Designing a minibinder against a haloacid dehalogenase-like hydrolase

A phenylalanine on a helix marks one end of this binding site, which continues across a strand and a loop to another helix. The target is a haloacid dehalogenase-like hydrolase from the Terrabacteria group, and the binder has 75 residues. All structures and outcomes here are computed from modelled complexes, not measured.

Target sequence: MIKLMIPGKGVVALEVLVLDFNGTLALDGNMLESVREHLRRLALLMDIHILTSDTFGTVKRQCQGLPVQVNVLSSSNHTKEKADYVLNFNPDHVVAVGNGANDQLMLEKAFLGIGVIGFEGACTSALLSSDVIVKDIEDAFGLLLKPQRLKATLRQ

Starting binder: NNSEDEMSLAEMIEINKENWVGVRKAFKEALEAAEKAGASEEELEEIRERARMKDEKFKAGIAYYEEKLAKELAQ

Computed backbone of the complex, before any changes:
């Protein structure tokens, strides 16, 4: 759990991290090299859930042995399914990270939505549904691993 | 045959069981590093409690999908 006091938002307790895989954790279906190390560090603080529509072989190669739970999107409406996944937790304790149009609702429903531009780009409506926009996934992890950055960005 | 296009419930359960081993390893290493760094017993117990809570969450997540798979196979 990451705890901090943010003026204007009160006491914040971040327990759950919900991550989209493609375009957020991965470039062209491959997880970025630094991402694995950041996930191992964050797993000591938060419960990490990866949402994916990828095949077993791709997810096994990229996520095997990492301290994360993997969940496969099974419906035809991924936008709703991702939001419903966030709402299965207490959304006041959820951080969601995404870049695409189908991340828009989960970014809005989570306490903290982080929009990532990344190398694949980002959907404008997803970024506008976010509370914070960062240039890449490493900076998203940086907000959580160095939470004074997050406090400085969000305080009123 | 398009067997590579979808991840089955059985395959998802398998990956999450392997990842549960990964989380146990991460907490074991965190405890060892904290002990080496001279952490207090209070600090060590906090790490152990987080590890126990993480185990419960992985167990519950896997059990939910194991129950769902068992229901599908019984039909």
């Amino acid at each position: 759990m990451i705890k901090l006091m943010i003026p204007g938002k009160g006491v914040v307790a971040l327990e759950v991290l919900v991550l989209d895989f493609n375009g957020t954790l991965a470039l062209d279906g491959n997880m970025l090299e630094s991402v694995r190390e950041h996930l191992r560090r964050l797993a000591l603080l938060m419960d990490i859930h990866i949402l994916t529509s990828d095949t077993f072989g791709t997810v096994k190669r990229q996520c095997q042995g990492l301290p994360v739970q993997v969940n496969v999107l099974s419906s035809s409406n991924h936008t709703k399914e991702k939001a419903d996944y966030v709402l299965n937790f207490n959304p006041d304790h959820v951080v969601a990270v995404g870049n695409g149009a189908n991340d828009q609702l989960m970014l809005e429903k989570a306490f903290l939505g982080i929009g990532v531009i990344g190398f694949e780009g980002a959907c404008t409506s997803a970024l506008l549904s976010s509370d914070v926009i960062v240039k890449d996934i490493e900076d998203a992890f940086g907000l959580l691993l160095k939470p004074q950055r997050l406090k400085a960005t969000l305080r009123q | 045959n398009n067997s590579e296009d979808e991840m089955s419930l059985a395959e998802m359960i398998e990956i999450n069981k392997e990842n549960w081993v990964g989380v146990r390893k991460a907490f074991k290493e965190a405890l060892e590093a904290a002990e080496k760094a001279g952490a207090s017993e209070e600090e060590l117990e906090e790490i152990r409690e987080r590890a126990r809570m993480k185990d419960e969450k992985f167990k519950a997540g896997i059990a939910y999908y194991e129950e769902k798979l068992a229901k599908e196979l019984a039909q």

Each variant adds one mutation to the current lead, which is initially the starting binder.

1. Is N to T at position 19 likely to hurt the interaction? Result: Yes, predicted binding is far worse. On the binder's first helix, N19 hydrogen-bonds to the backbone of target C63, G65 and V68 and rests against L66. Threonine yields no reliable complex, perhaps because it is too short to bridge those groups.

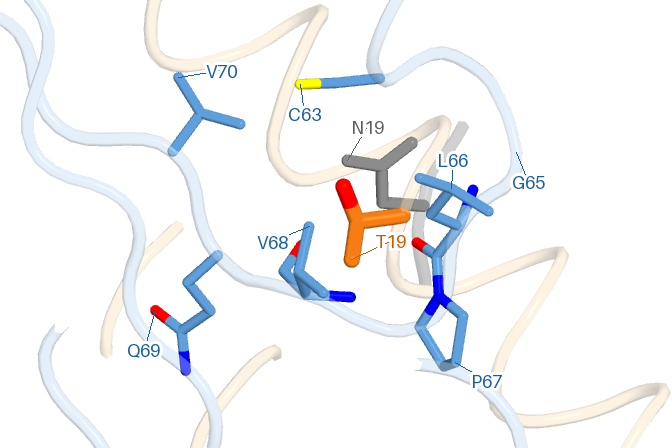
N to T at position 19 is overlaid on the earlier pose, with the old side chain gray, the new one orange and target residues, including C63, G65 and V68, blue. Only one of the repeated predictions is pictured each time, with dashes for its possible hydrogen bonds; the text goes by what most predictions agree on, which may be fewer bonds.

2. Imagine the current lead with N to D at position 19. How would its affinity compare? Result: Predicted affinity is much lower, and the binder cannot be placed with confidence. Aspartate has asparagine's shape but cannot donate hydrogen bonds, which the target's backbone carbonyls probably require.

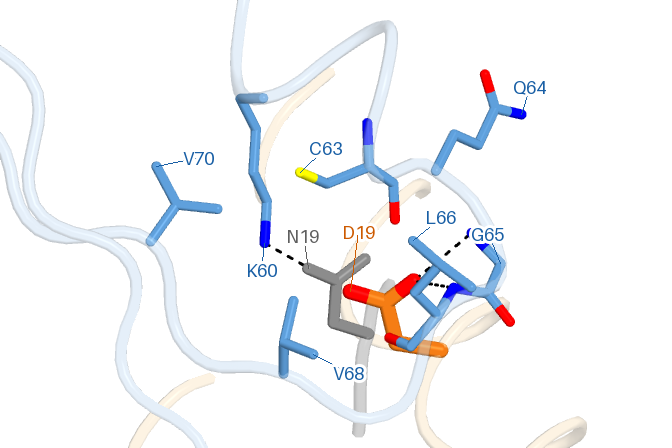
N to D at position 19 is shown with target C63, G65 and V68.

3. Suppose A to I at position 30 is introduced. What happens to binding? Result: It is predicted to weaken sharply. A30, on the first helix, sits against target L44. Isoleucine gives no dependable binding mode, suggesting too little room for a branched side chain.

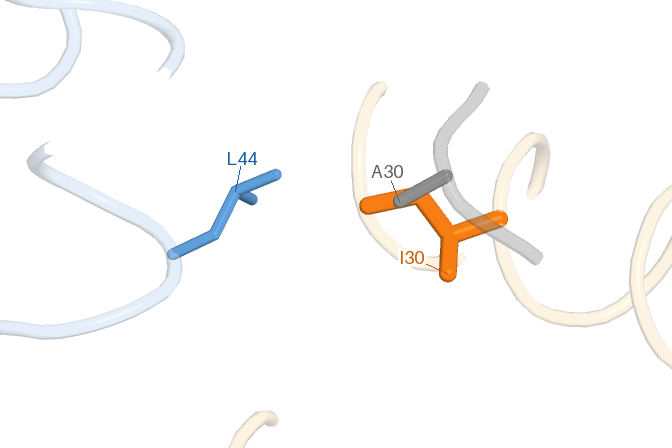
A to I at position 30 is shown beside target L44.

4. Should E to K at position 18 be considered a gain-of-binding mutation? Result: Yes, the predicted gain is large, and this variant becomes the current lead. On the first helix, E18 both touches and hydrogen-bonds to target Q64, while lysine keeps only the packing. The contacts do not explain the gain, though easing repulsion within the acidic binder might contribute.

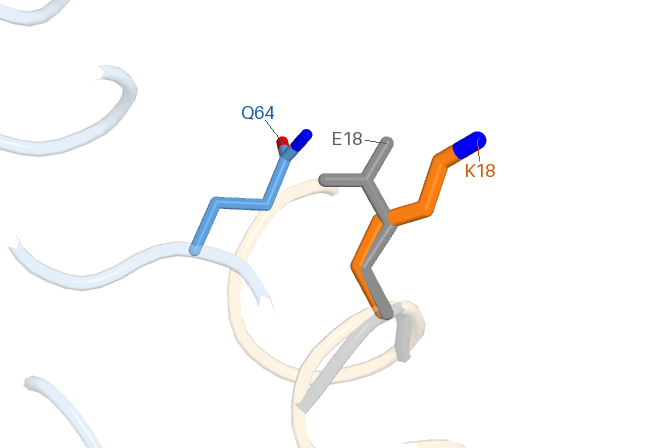
E to K at position 18 is shown beside target Q64.

5. If the current lead, now with K18, carries E to I at position 11, does binding get stronger? Result: No, it is predicted to weaken greatly. Early in the first helix, E11 lies against target F56, whereas isoleucine meets K60. Binder M7 also loses target F56, V59 and V72, a plausible source of the damage.

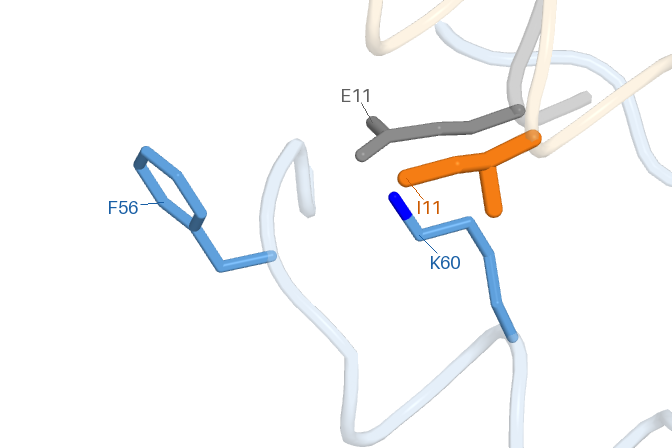
E to I at position 11 appears with target F56 and K60.

6. With K18 in place, is N to D at position 19 likely to hurt the interaction? Result: Yes, the predicted loss is severe. In the current lead, N19 adds packing against target Q64 to its backbone bonds. Aspartate again leaves no credible complex, so K18 apparently cannot compensate for the missing amide.

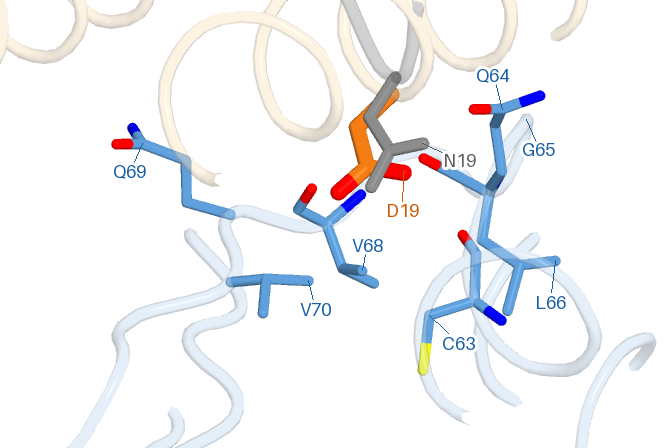
N to D at position 19 is overlaid on the earlier pose near target C63, Q64, G65 and V68.

7. Imagine a variant differing only by D to G at position 5. How would its affinity compare? Result: Predicted affinity is lower. D5, in the binder's opening loop, grazes target T55, and glycine grazes D54 and T55. Binder N19 gains a hydrogen bond to the backbone of target L66. These contacts do not account for the loss, though glycine may loosen the loop.

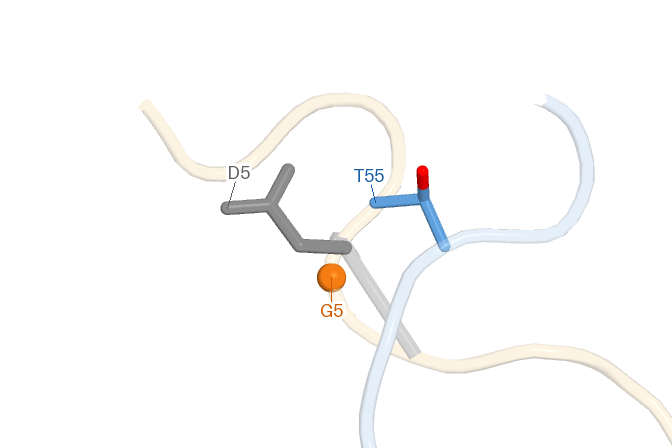
D to G at position 5 appears beside target T55.

8. Suppose E to M at position 11 is introduced. What happens to binding? Result: It is predicted to weaken. Methionine keeps target F56 and adds K60, while binder N19 bonds to target L66 and binder Y65 packs against target N71. However, binder M7 loses target V59 and V72, and binder I15 loses F56, which seems to outweigh the additions.

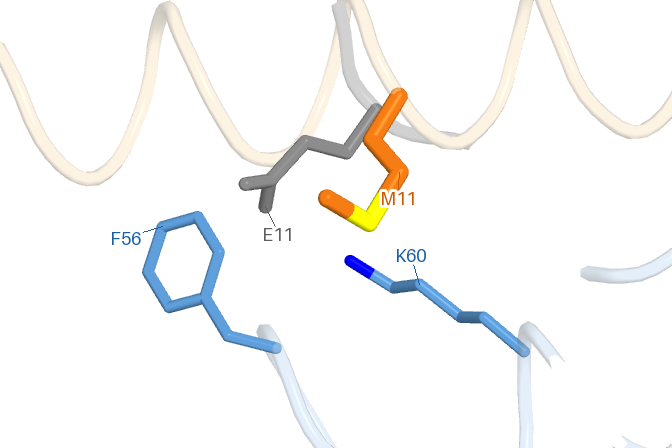
E to M at position 11 appears with target F56 and K60.

9. Does A to K at position 30 count as a gain-of-binding mutation? Result: No, predicted binding falls steeply. Alanine's contact with target L44 disappears, lysine finds no lasting partner, and the binder sits differently. A long, charged side chain probably cannot fit this close, nonpolar spot.

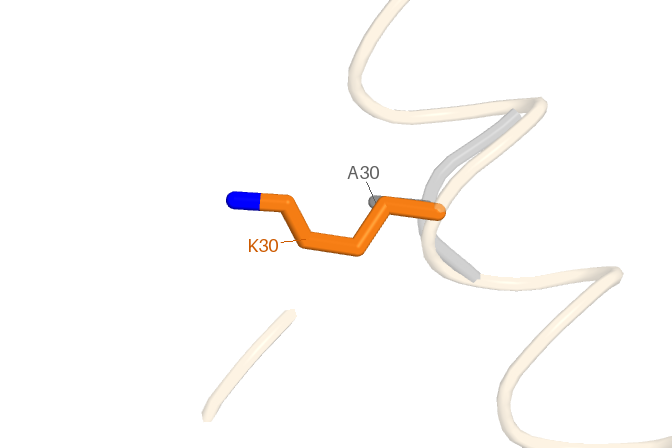
A to K at position 30 is shown with the old binder overlaid on the new pose and no target residue near enough to draw.

10. If the current lead carries A to I at position 30, does binding get stronger? Result: No, it is predicted to be far weaker. Although larger than alanine, isoleucine only brushes target L44. Binder R50 loses its hydrogen bond to the L44 backbone, and binder K57 its salt bridge with target D47, as though the added bulk pries the second helix away.

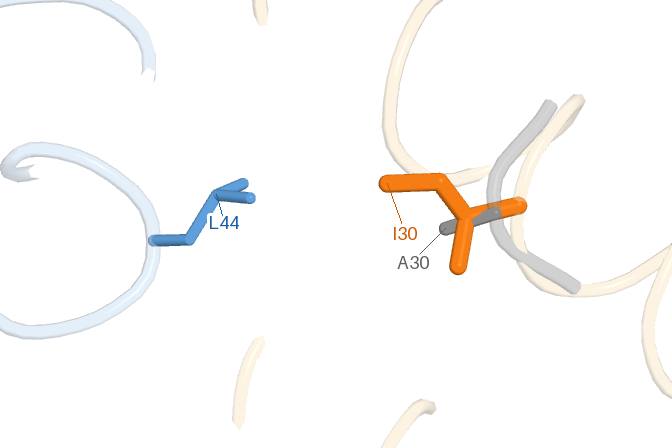
A to I at position 30 appears near target L44, with the old binder overlaid on the new pose.

11. Is E to D at position 11 likely to hurt the interaction? Result: No, predicted binding stays about the same, and the current lead is kept. Aspartate still meets target F56. Binder N19 gains the bond to target L66, while binder M12 loses target V70. Unlike isoleucine and methionine, this acidic replacement preserves M7's contacts, which may be why it is tolerated.

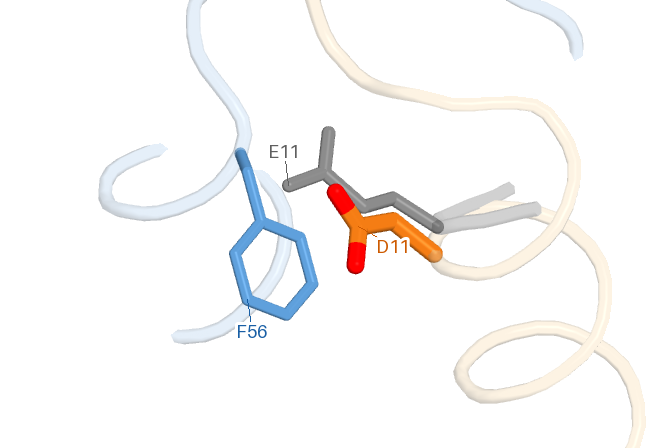
E to D at position 11 is shown beside target F56.

12. Imagine the current lead with F to E at position 58. How would its affinity compare? Result: Predicted affinity is far lower. From the binder's second helix, F58 covers target V68 and Q69. Glutamate gives no trustworthy complex, probably because it replaces a broad nonpolar ring with a charge that is costly to bury.

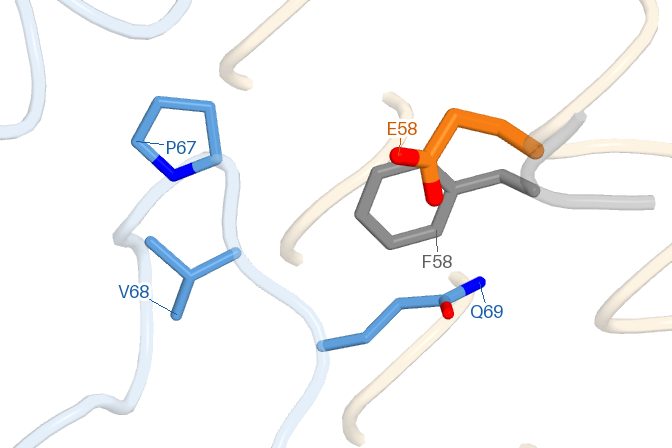
F to E at position 58 appears with target P67, V68 and Q69.

13. Suppose I to F at position 15 is introduced. What happens to binding? Result: It is predicted to weaken drastically. I15, on the first helix, nestles against target F56, V59 and K60. With phenylalanine the binder's placement becomes uncertain, suggesting that shape matters here as well as hydrophobicity.

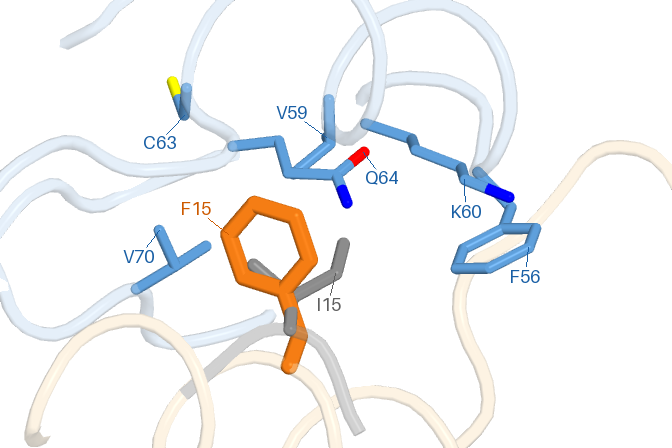
I to F at position 15 is shown among target F56, V59, K60 and V70.

14. Should N to Q at position 19 be considered a gain-of-binding mutation? Result: No, the predicted loss is large, and no reliable complex emerges. Glutamine keeps the amide but is one carbon longer. Taken with threonine and aspartate, this suggests that the backbone of target C63, G65 and V68 needs both asparagine's chemistry and its length.

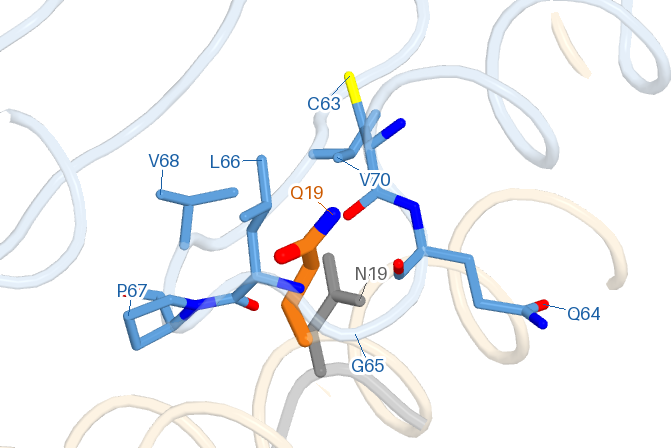
N to Q at position 19 is overlaid on the earlier pose near target C63, G65 and V68.

15. If the binder carries M to N at position 7, does binding get stronger? Result: No, it is predicted to weaken. From the opening loop, M7 reaches target F56, V59 and V72, while asparagine holds no consistent contact. Binder E11 and I15 lose F56, and I15 also loses V59. New hydrogen bonds, from binder S8 to target K60 and binder N19 to target L66, apparently cannot replace that nonpolar packing.

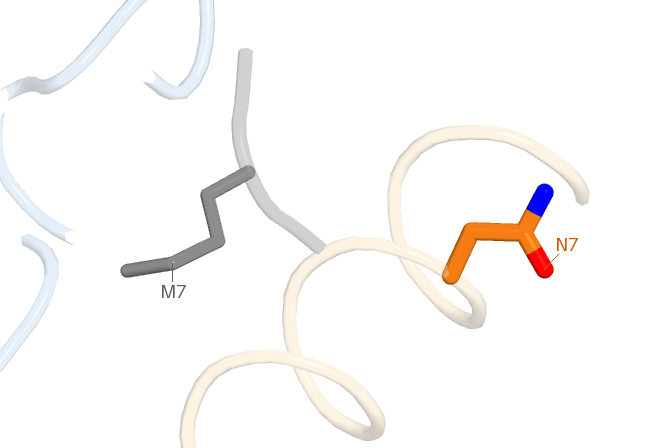
M to N at position 7 is shown with the old binder overlaid on the new pose and no target residue near enough to draw.

16. Is L to D at position 9 likely to hurt the interaction? Result: Yes, predicted binding is far worse, with no convincing placement. Binder L9 only skims target V72, so direct contact explains little. Aspartate may unsettle the start of the first helix or bring charge too near a nonpolar patch.

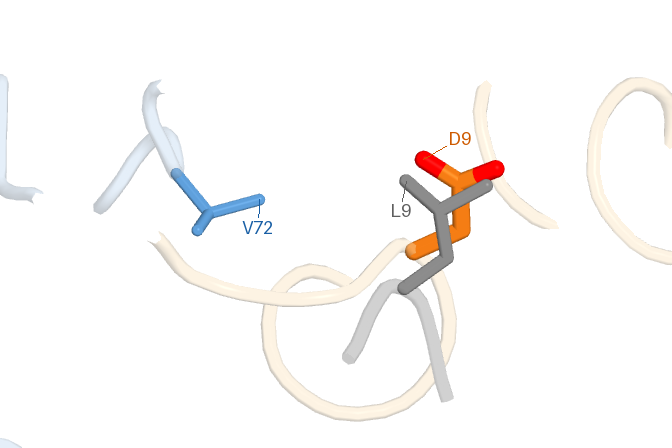
L to D at position 9 is overlaid on the earlier pose beside target V72.

17. Imagine a variant differing only by A to R at position 30. How would its affinity compare? Result: Predicted affinity is much lower. Alanine fits against target L44, but arginine yields no dependable complex. As with isoleucine and lysine, excess size is the likely problem.

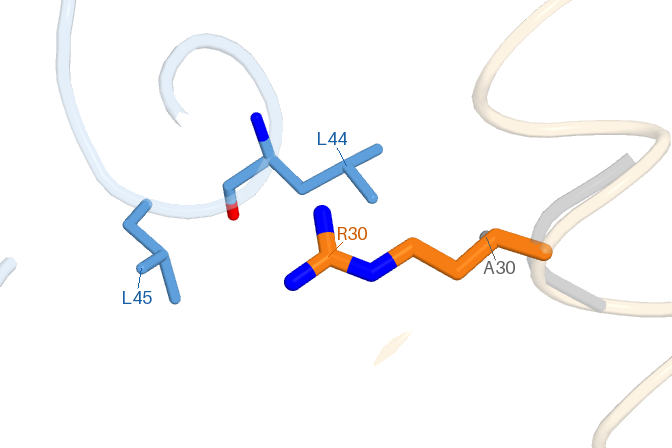
A to R at position 30 is overlaid on the earlier pose near target L44 and L45.

18. Suppose E to F at position 6 is introduced. What happens to binding? Result: It is predicted to weaken. E6, in the opening loop, has no stable target partner, and phenylalanine merely grazes target D54. Binder N19 gains the bond to target L66, but binder I15 loses target F56 and V59, which probably matters more.

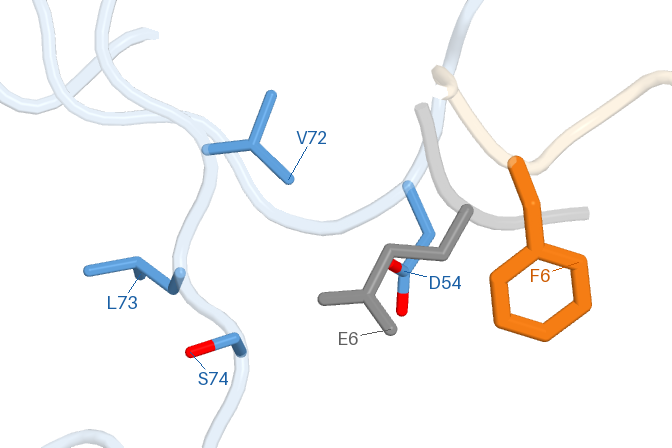
E to F at position 6 appears with target D54, V72, L73 and S74.

19. Should A to V at position 26 be considered a gain-of-binding mutation? Result: Yes, predicted binding improves, and this variant becomes the current lead. On the first helix, A26 touches only target P67, while valine also reaches R40 and L44, plausibly filling spare room. Binder N19 loses its packing against target Q64 and gains the L66 backbone bond, but that bond also appears in poorer variants and is unlikely to explain the gain alone.

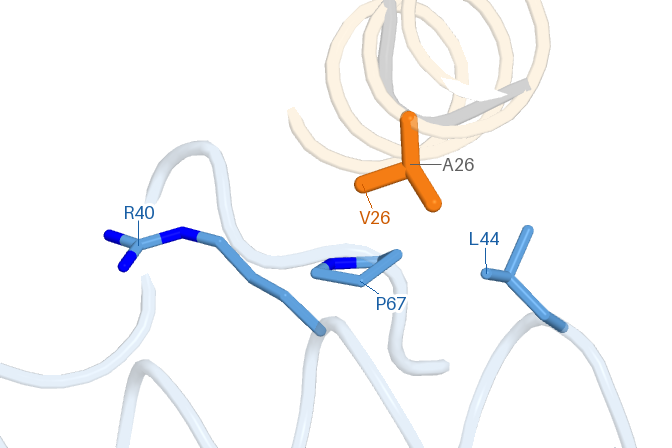
A to V at position 26 is shown with target R40, L44 and P67.

The best design overall carries E to K at position 18 and A to V at position 26. Its interface is modelled with confidence, and its predicted binding is far better than that of the starting binder.

Final binder: NNSEDEMSLAEMIEINKKNWVGVRKVFKEALEAAEKAGASEEELEEIRERARMKDEKFKAGIAYYEEKLAKELAQ

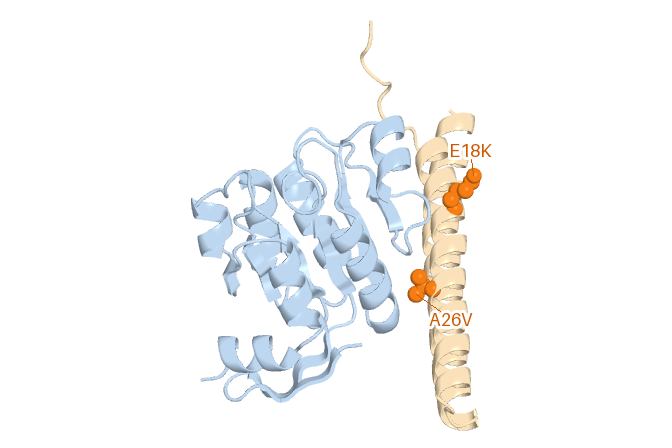
The final complex shows the target in pale blue and the binder in pale orange, with the mutated side chains K18 and V26 as orange spheres.

The predictions favor a binder with asparagine at position 19, hydrogen-bonding to the backbone of target C63, G65, L66 and V68. Nonpolar side chains flank it: binder M7 and I15 on the patch around target F56 and V59, and binder F58 on target V68 and Q69. Near target L44, they favor valine at position 26 but a small alanine at position 30. Lysine is preferred to glutamate at position 18, and either acidic residue suits position 11. The modelled interface also includes binder M12, N16 and Y65 along target V70 to V72, and salt bridges from binder K54 and K57 to target D47, though no variant tests these positions.

The predictions disfavor replacing the binder's N19, enlarging position 15 or 30, putting an acid at position 9 or 58, making position 7 polar or making position 11 hydrophobic. Glycine at position 5 and phenylalanine at position 6 also fare worse. Added contacts appear worthwhile only when the existing nonpolar packing survives.